# Interface Substitutions in a Minibinder Against a Salmonella Type-I Secretion Protein

The target is a Type-I secretion protein from Salmonella enterica I.

Target sequence: MHSQIRAKELKKTSLDSEISGLQEKLSSKEKELALLAEEINILSPLVKKGISPYTNFLNKKQAYIKVKSEINDIESSITLKKDDIELVVNDIEALNNELRLSLSKIISKIFRNLRLLTLH

Starting binder sequence: MSLEEKVEKLRRAVNDGASAAELRKLVRELSEAADRERKSADRRRARQMRKIMDLLRELMSIAEILEESEDDDDD

Folding the sequences together gives this model.
């Protein structure tokens, strides 16, 4: 029982650490997306005037789509890991409840032994 | 307070969801009371007190596990 609870607490700690790393990566990717969006906004009128190549503009739009997809993947991973944390927390609570039921069973045994002493 | 009254107090504390630290305190007090009764008892009563003390050691072990689980949440 003790090793089961410790193992699940370690799993929770590992998941918390993974989420923190993903949140940092998400923040970095969101900054990258914002810079690409700004670049696209600058390039759009220049392409219309014929000053900047259309292929440069298209490459930036393709990069934007790629980074957006990466953001969605990171967000999905964070959600899945938060769901895993919830499951681990529920498992720990169930193990603690089993321990509390064991307390009640042992107390009942003590009462039975005390009653035997009283009768004798 | 009699030994039986101390056991009933422990039972109520468990049913009321008392903290692991409170349960350890009550188990320790009960163990000390059982040991005092064992020392003043005849052979048969002393043997039965030892059985109760064994059960109290099981309770203490469980309460220690619960206390570690409760304390880890803050760190």
């Amino acid at each position: 029982m003790h090793s089961q609870i410790r193992a699940k607490e370690l799993k929770k700690t590992s998941l918390d650490s993974e989420i923190s790393g993903l949140q940092e990566k998400l923040s970095s990717k969101e900054k990258e997306l914002a810079l690409l969006a700004e670049e696209i906004n600058i390039l759009s009128p220049l392409v219309k005037k014929g000053i900047s190549p259309y292929t440069n503009f298209l490459n930036k739009k393709q990069a934007y789509i790629k980074v957006k997809s990466e953001i969605n993947d990171i967000e999905s991973s964070i959600t899945l890991k938060k769901d895993d944390i919830e499951l681990v927390v529920n498992d720990i609570e169930a193990l603690n409840n089993e321990l509390r039921l064991s307390l009640s069973k042992i107390i009942s045994k003590i009462f039975r032994n005390l009653r035997l002493l009283t009768l004798h | 307070m009699s030994l039986e009254e101390k056991v009933e107090k422990l039972r109520r504390a468990v049913n009321d969801g008392a903290s692991a630290a409170e349960l350890r305190k009550l188990v320790r007090e009960l163990s000390e009371a059982a040991d005092r009764e064992r020392k003043s008892a005849d052979r048969r009563r002393a043997r039965q007190m030892r059985k109760i003390m064994d059960l109290l050691r099981e309770l203490m072990s469980i309460a220690e596990i619960l206390e570690e689980s409760e304390d880890d949440d803050d760190d």

Structures and binding outcomes alike are in silico predictions, not measurements.

## Helices 1 and 3 against the target's hydrophobic face

Carrying E4T+I65N, the modelled complex appears about as stable as that of the starting design. Position 4, in binder helix 1, only grazes target F111 and L114 as either glutamate or threonine. In helix 3, I65 rests against target H2 and L99, whereas the polar asparagine meets target S3. The hydrogen bonds from binder E68 to target H2 and from binder S69 to target N96 disappear, perhaps offset by new backbone hydrogen bonds to target R6. The starting design remains the best design so far.

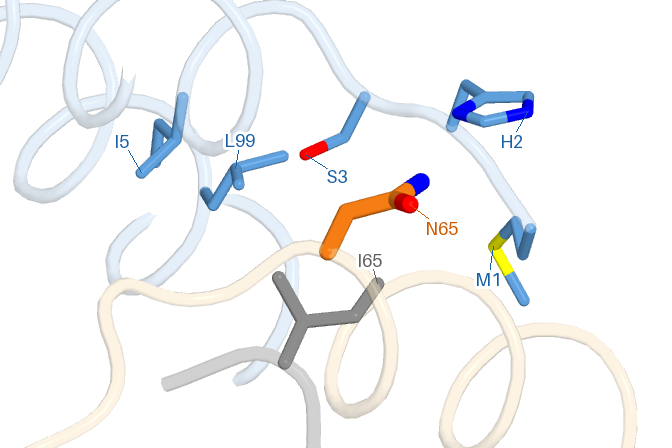
The I65N swap beside target H2, S3 and L99, with the old side chain in gray, the new one in orange and target residues in blue. Each close-up shows one of several predicted models, with close polar atoms joined by dashes; the text counts only contacts that most of the models share.

For V7I+A20Q, the predicted direction of binding is downward. The larger isoleucine in helix 1 keeps valine's partners, target I110, F111 and L114. In helix 2, glutamine loses the faint contact that A20 makes with target R100, and the backbone hydrogen bond between binder A18 and that arginine also goes, as does the bond from binder E68 to target H2. A disturbed loop may be responsible, but the two swaps cannot be separated, and neither is kept.

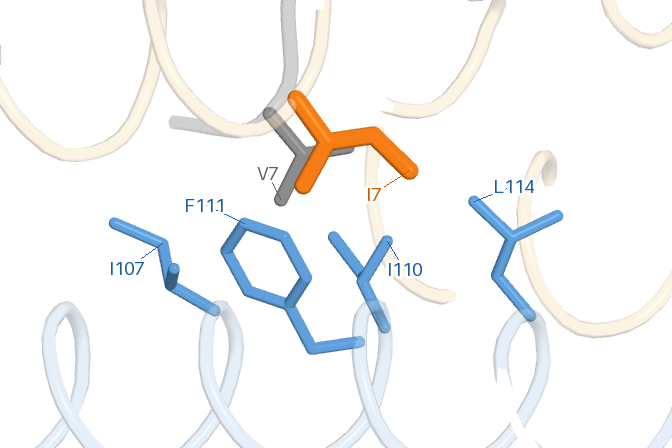
The V7I swap among target I107, I110, F111 and L114.

If L59A+I65N is applied to the binder, binding is expected to stay flat. L59, in helix 3, lies against target L103, I106 and I107, a patch that alanine scarcely reaches. N65 likewise only skims target H2 and L99, and the hydrogen bonds of binder E68 and S69 are again lost. Binder I52 and E67 gain contacts with target I110 and I92, respectively, which may compensate. Neither large side chain seems essential, but the mutant is not adopted.

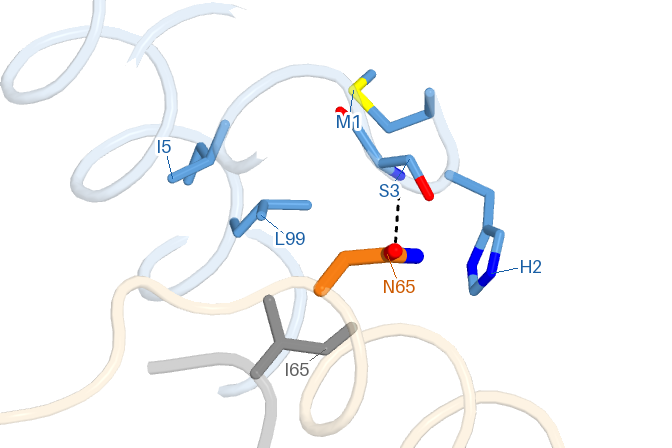
The I65N swap near target H2, S3, I5 and L99.

## The loop at target R100 and the ends of helix 3

The A18P+L23M+S69F mutant is predicted to be a weaker binder than the best design so far. Proline removes the backbone hydrogen bond from loop position 18 to target R100, while M23 in helix 2 makes fuller contact with target L103. F69 trades serine's hydrogen bond to target N96 for contact with target I5, I92, L95, N96 and L99. The added nonpolar surface apparently fails to repay the lost polar bonds or a stiffened loop, and the swaps are dropped.

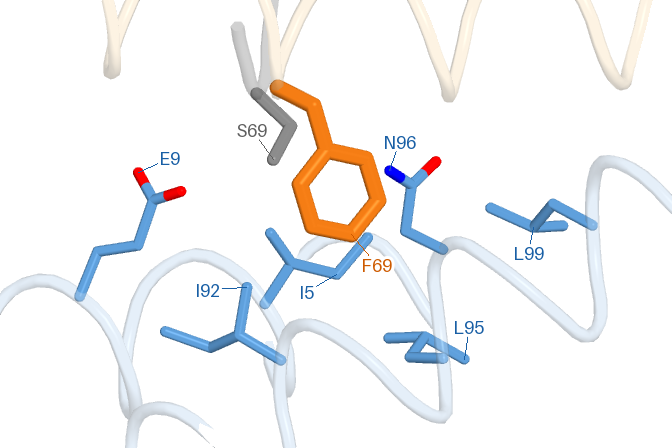
The S69F swap among target I5, I92, L95, N96 and L99.

With S19L+D72P, the modelled complex appears far less stable than the best design so far. Originally, loop residue S19 brushes target R100, and D72, late in helix 3, sits against target E9. The mutant cannot be placed reliably on the target, so its contacts are unknown. Proline lacks the backbone NH that a helix uses and may distort helix 3, although the loop leucine could equally be at fault. Both are discarded.

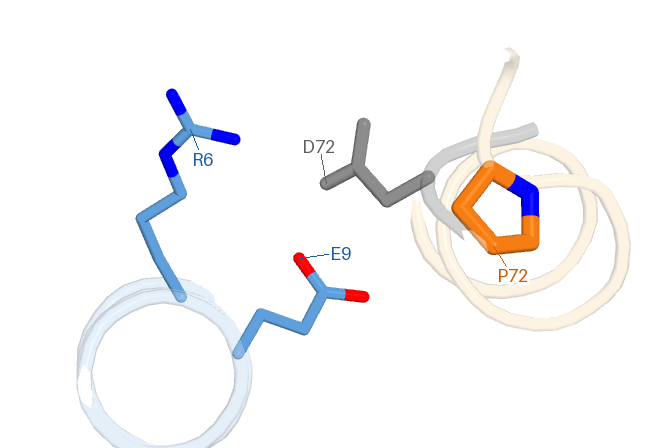
The D72P swap with target R6 and E9.

For E58A+D72E, predicted binding moves in neither direction. Position 58 in helix 3 makes only glancing contact with target I106 before and after. Glutamate at 72 preserves both the contact with target E9 and the pairing of like charges. The interface chemistry hardly changes, and the starting design stays.

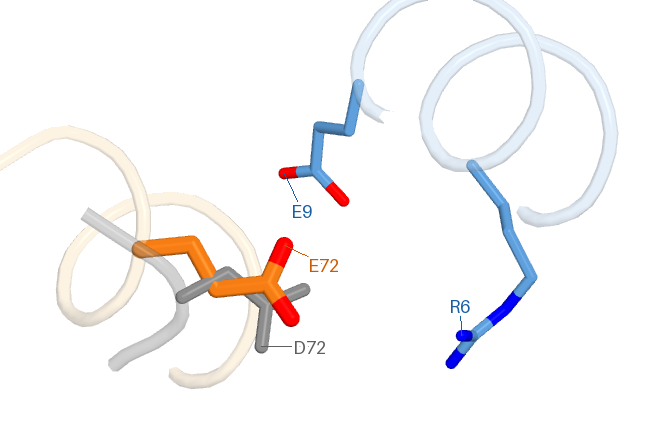
The D72E swap with target R6 and E9.

If R45W+I52S is applied, binding is expected to fall sharply. Both positions lie early in helix 3, where R45 leans on target L117 and I52 on target N113 and L114. No dependable bound arrangement emerges for the mutant, which is set aside. A small polar serine plausibly leaves the target's leucine poorly covered, but the bulky tryptophan may also interfere.

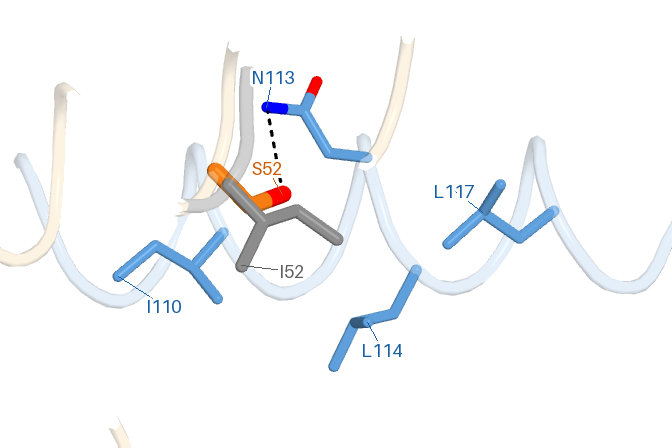
The I52S swap among target I110, N113, L114 and L117.

The A18I+R44K+D72Y mutant is about the same as the best design so far in predicted binding. I18 retains the hydrogen bond to target R100, as a backbone interaction can. K44, in helix 3, loses arginine's hydrogen bond and contact with target H120. Y72 removes the charge repulsion and forms hydrogen bonds with target T13 and the backbone of target E9. Gains and losses may cancel, and nothing is carried forward.

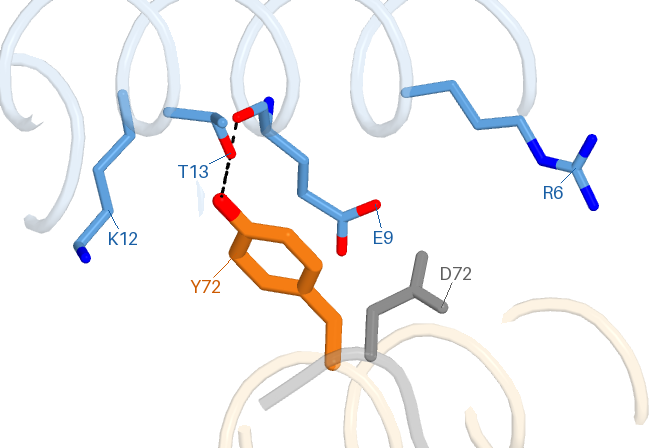
The D72Y swap near target R6, E9, K12 and T13.

## The target surface from L103 to T118

Carrying E8D+L59F, the modelled complex appears about as stable as the best design so far. The shorter aspartate in helix 1 no longer reaches target F111. Phenylalanine covers the same target L103, I106 and I107 as leucine, while binder V14 shifts from target L103 and I107 to S104. Extra bulk here seems only to rearrange the packing, and the starting design is retained.

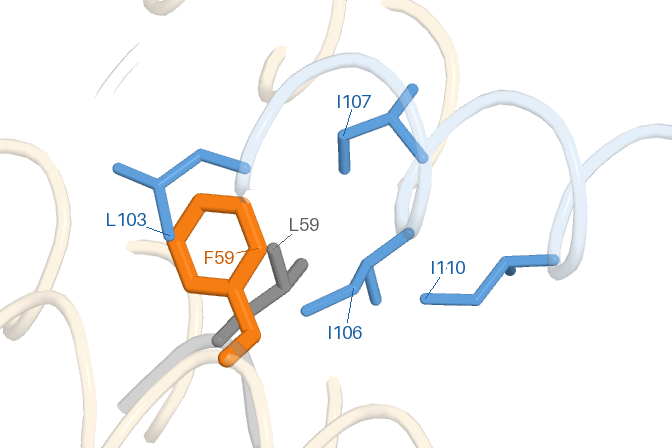
The L59F swap against target L103, I106, I107 and I110.

For E4F+M49F+L59A, the predicted direction of binding is upward. Where glutamate hardly meets the target, F4 lies across target F111, L114, R115 and T118, a largely nonpolar surface suited to an aromatic ring. F49, in helix 3, keeps methionine's contact with target L117, and A59 again withdraws from its patch. Binder E8 and R11 lose contact with target F111, and binder V7 with target I110. The contacts suggest a role for F4, though no mutant isolates it. All three swaps enter the best design so far.

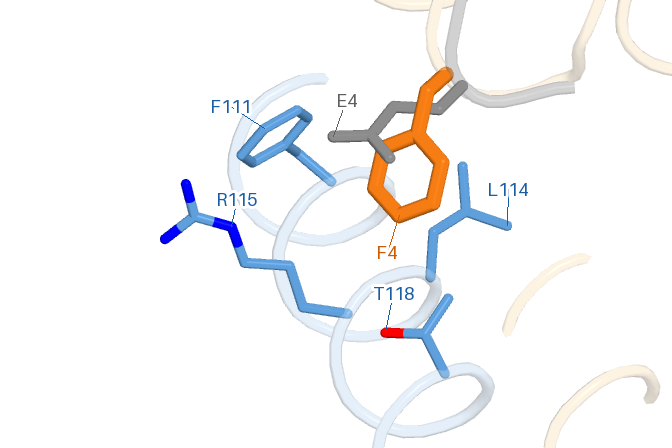
The E4F swap against target F111, L114, R115 and T118.

## The target surface from V89 to S102

If A20W+I62N is applied to this new design, binding is expected to go down. Tryptophan reaches much further than alanine, hydrogen bonding to target N96 and covering target L99, R100 and L103. In helix 3, however, N62 exchanges isoleucine's fit against target L99, S102 and L103 for a hydrogen bond to S102. Binder L66, S69 and D72 also lose interactions. An amide may be costly to bury among leucines, or the tryptophan may crowd helix 3. Neither swap is kept.

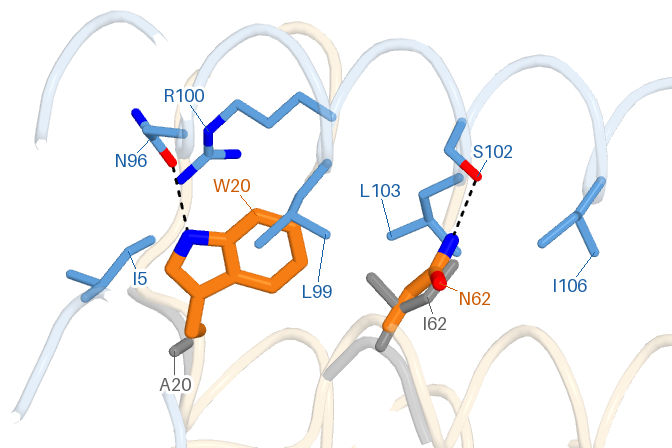
The I62N and A20W swaps near target N96, L99, R100, S102 and L103, with the old binder superimposed on the new pose.

The D73L+D75S mutant is predicted to be a stronger binder than the best design so far. D73, at the end of helix 3, holds a negative charge near target E9. Leucine removes that charge and settles against target V89 and I92. The terminal D75 has no lasting partner, and serine only brushes target K12. Less repulsion and a longer hydrophobic interface are reasonable explanations, though the share of each swap is unknown. Both are carried forward.

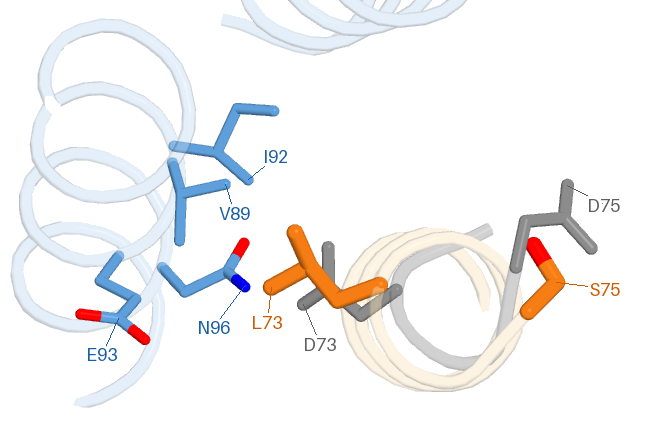
The D73L and D75S swaps with target V89, I92, E93 and N96.

With V27I+E32R+S69A, the modelled complex appears less stable than the best design so far. Positions 27 and 32, in helix 2, make no persistent target contact in either form. Alanine at 69 lacks the hydroxyl that bonds to target N96, and a hydrogen bond from binder Q48 to target N113 also disappears. These losses could explain the decline, as could an indirect effect from helix 2. The mutant is dropped.

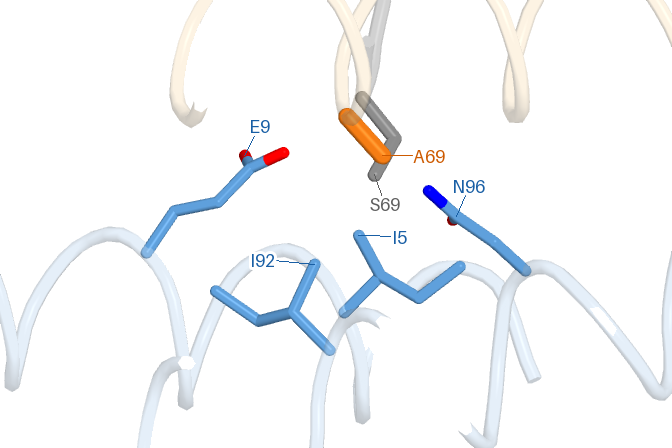
The S69A swap among target I5, E9, I92 and N96.

For S19P+S69A, predicted binding heads downward. Proline, like serine, stays at the fringe of target R100, so the only evident change in contacts is the missing bond to target N96. This points toward serine at 69, but the I65N mutants lose the same bond without a net penalty, and proline may alter the loop. The best design so far is unchanged.

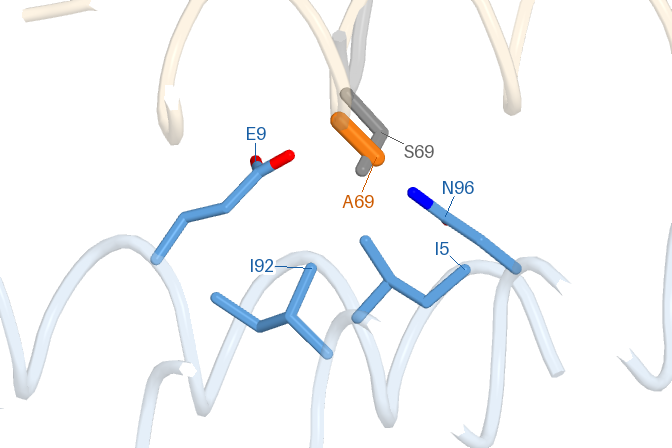
The S69A swap beside target N96, with target I5, E9 and I92 also drawn.

## The patch around target F111 and L114

If F4I+Q48I+S69A is applied, binding is expected to decrease. I4 holds on to target L114 but gives up the ring's contacts with target F111, R115 and T118. In helix 3, I48 still lies against target N113, L116 and L117, yet cannot form glutamine's hydrogen bond to N113. A69 again loses the bond to target N96. Each swap removes an interaction, so any of them may contribute, and none is kept.

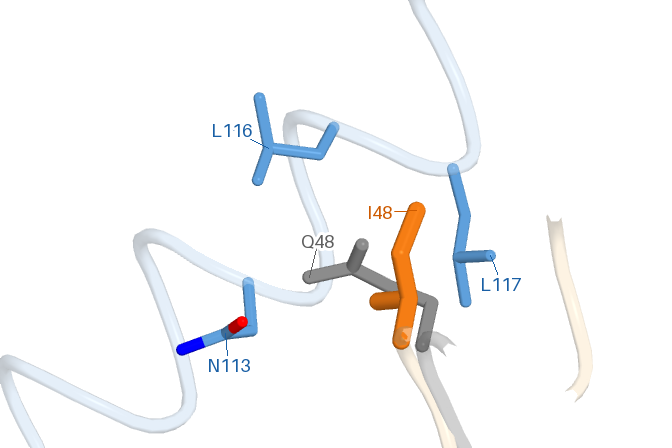
The Q48I swap against target N113, L116 and L117.

The V7H+E58I+D72R mutant is essentially no different from the best design so far in predicted binding. H7 keeps valine's contacts with target F111 and L114, adds target I107 and I110, and hydrogen bonds to the I107 backbone. I58 rests on target I106, as glutamate does in this background. R72 forms a salt bridge with target E9 but approaches the like charge of target R6. The contacts do not clearly explain why these additions bring no gain, and the swaps are not adopted.

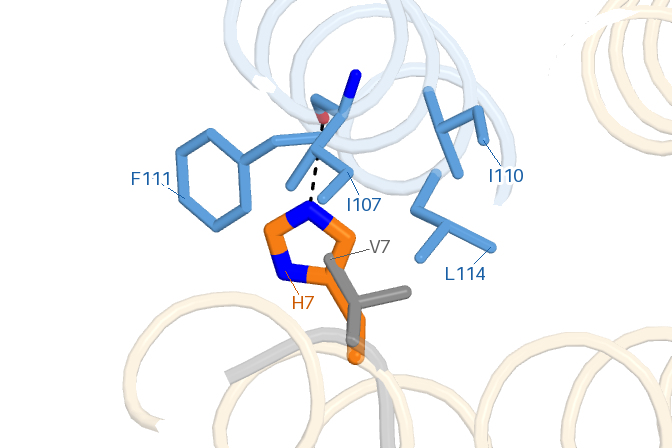
The V7H swap among target I107, I110, F111 and L114.

## The interface as a whole

The best design overall carries E4F+M49F+L59A+D73L+D75S. It is predicted to bind more strongly than the starting design, and its interface is modelled with confidence.

Final binder sequence: MSLFEKVEKLRRAVNDGASAAELRKLVRELSEAADRERKSADRRRARQFRKIMDLLREAMSIAEILEESEDDLDS

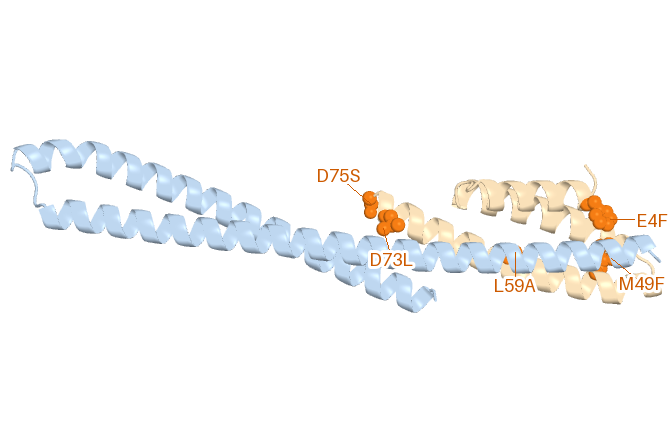
The whole final complex, with the target in pale blue, the binder in pale orange and the side chains that differ from the start as orange spheres.

The predictions favor a binder that covers the target's long hydrophobic stripe out to both ends, with an aromatic ring at binder position 4 against target F111 and L114, and a leucine at 73 against target V89 and I92. Between them, binder L3, V7, L10 and V14 in helix 1 and F49, I52, L55, L56, I62 and L66 in helix 3 supply most of the nonpolar surface. The favored design also keeps polar links from binder Q48 to target N113, from binder S69 to target N96, and from binder E70 and the A18 backbone to target R100.

Binder positions 58, 59, 65 and 72 appear more permissive, and added contacts alone do not ensure better predicted binding. Because every mutant combines swaps, the cautions remain inferences. The predictions disfavor small polar side chains at binder positions 52 and 62, tryptophan at 45, replacement of S69, larger residues at 19 and 20, proline in the loop or late in helix 3, and an acidic side chain at 73 near target E9.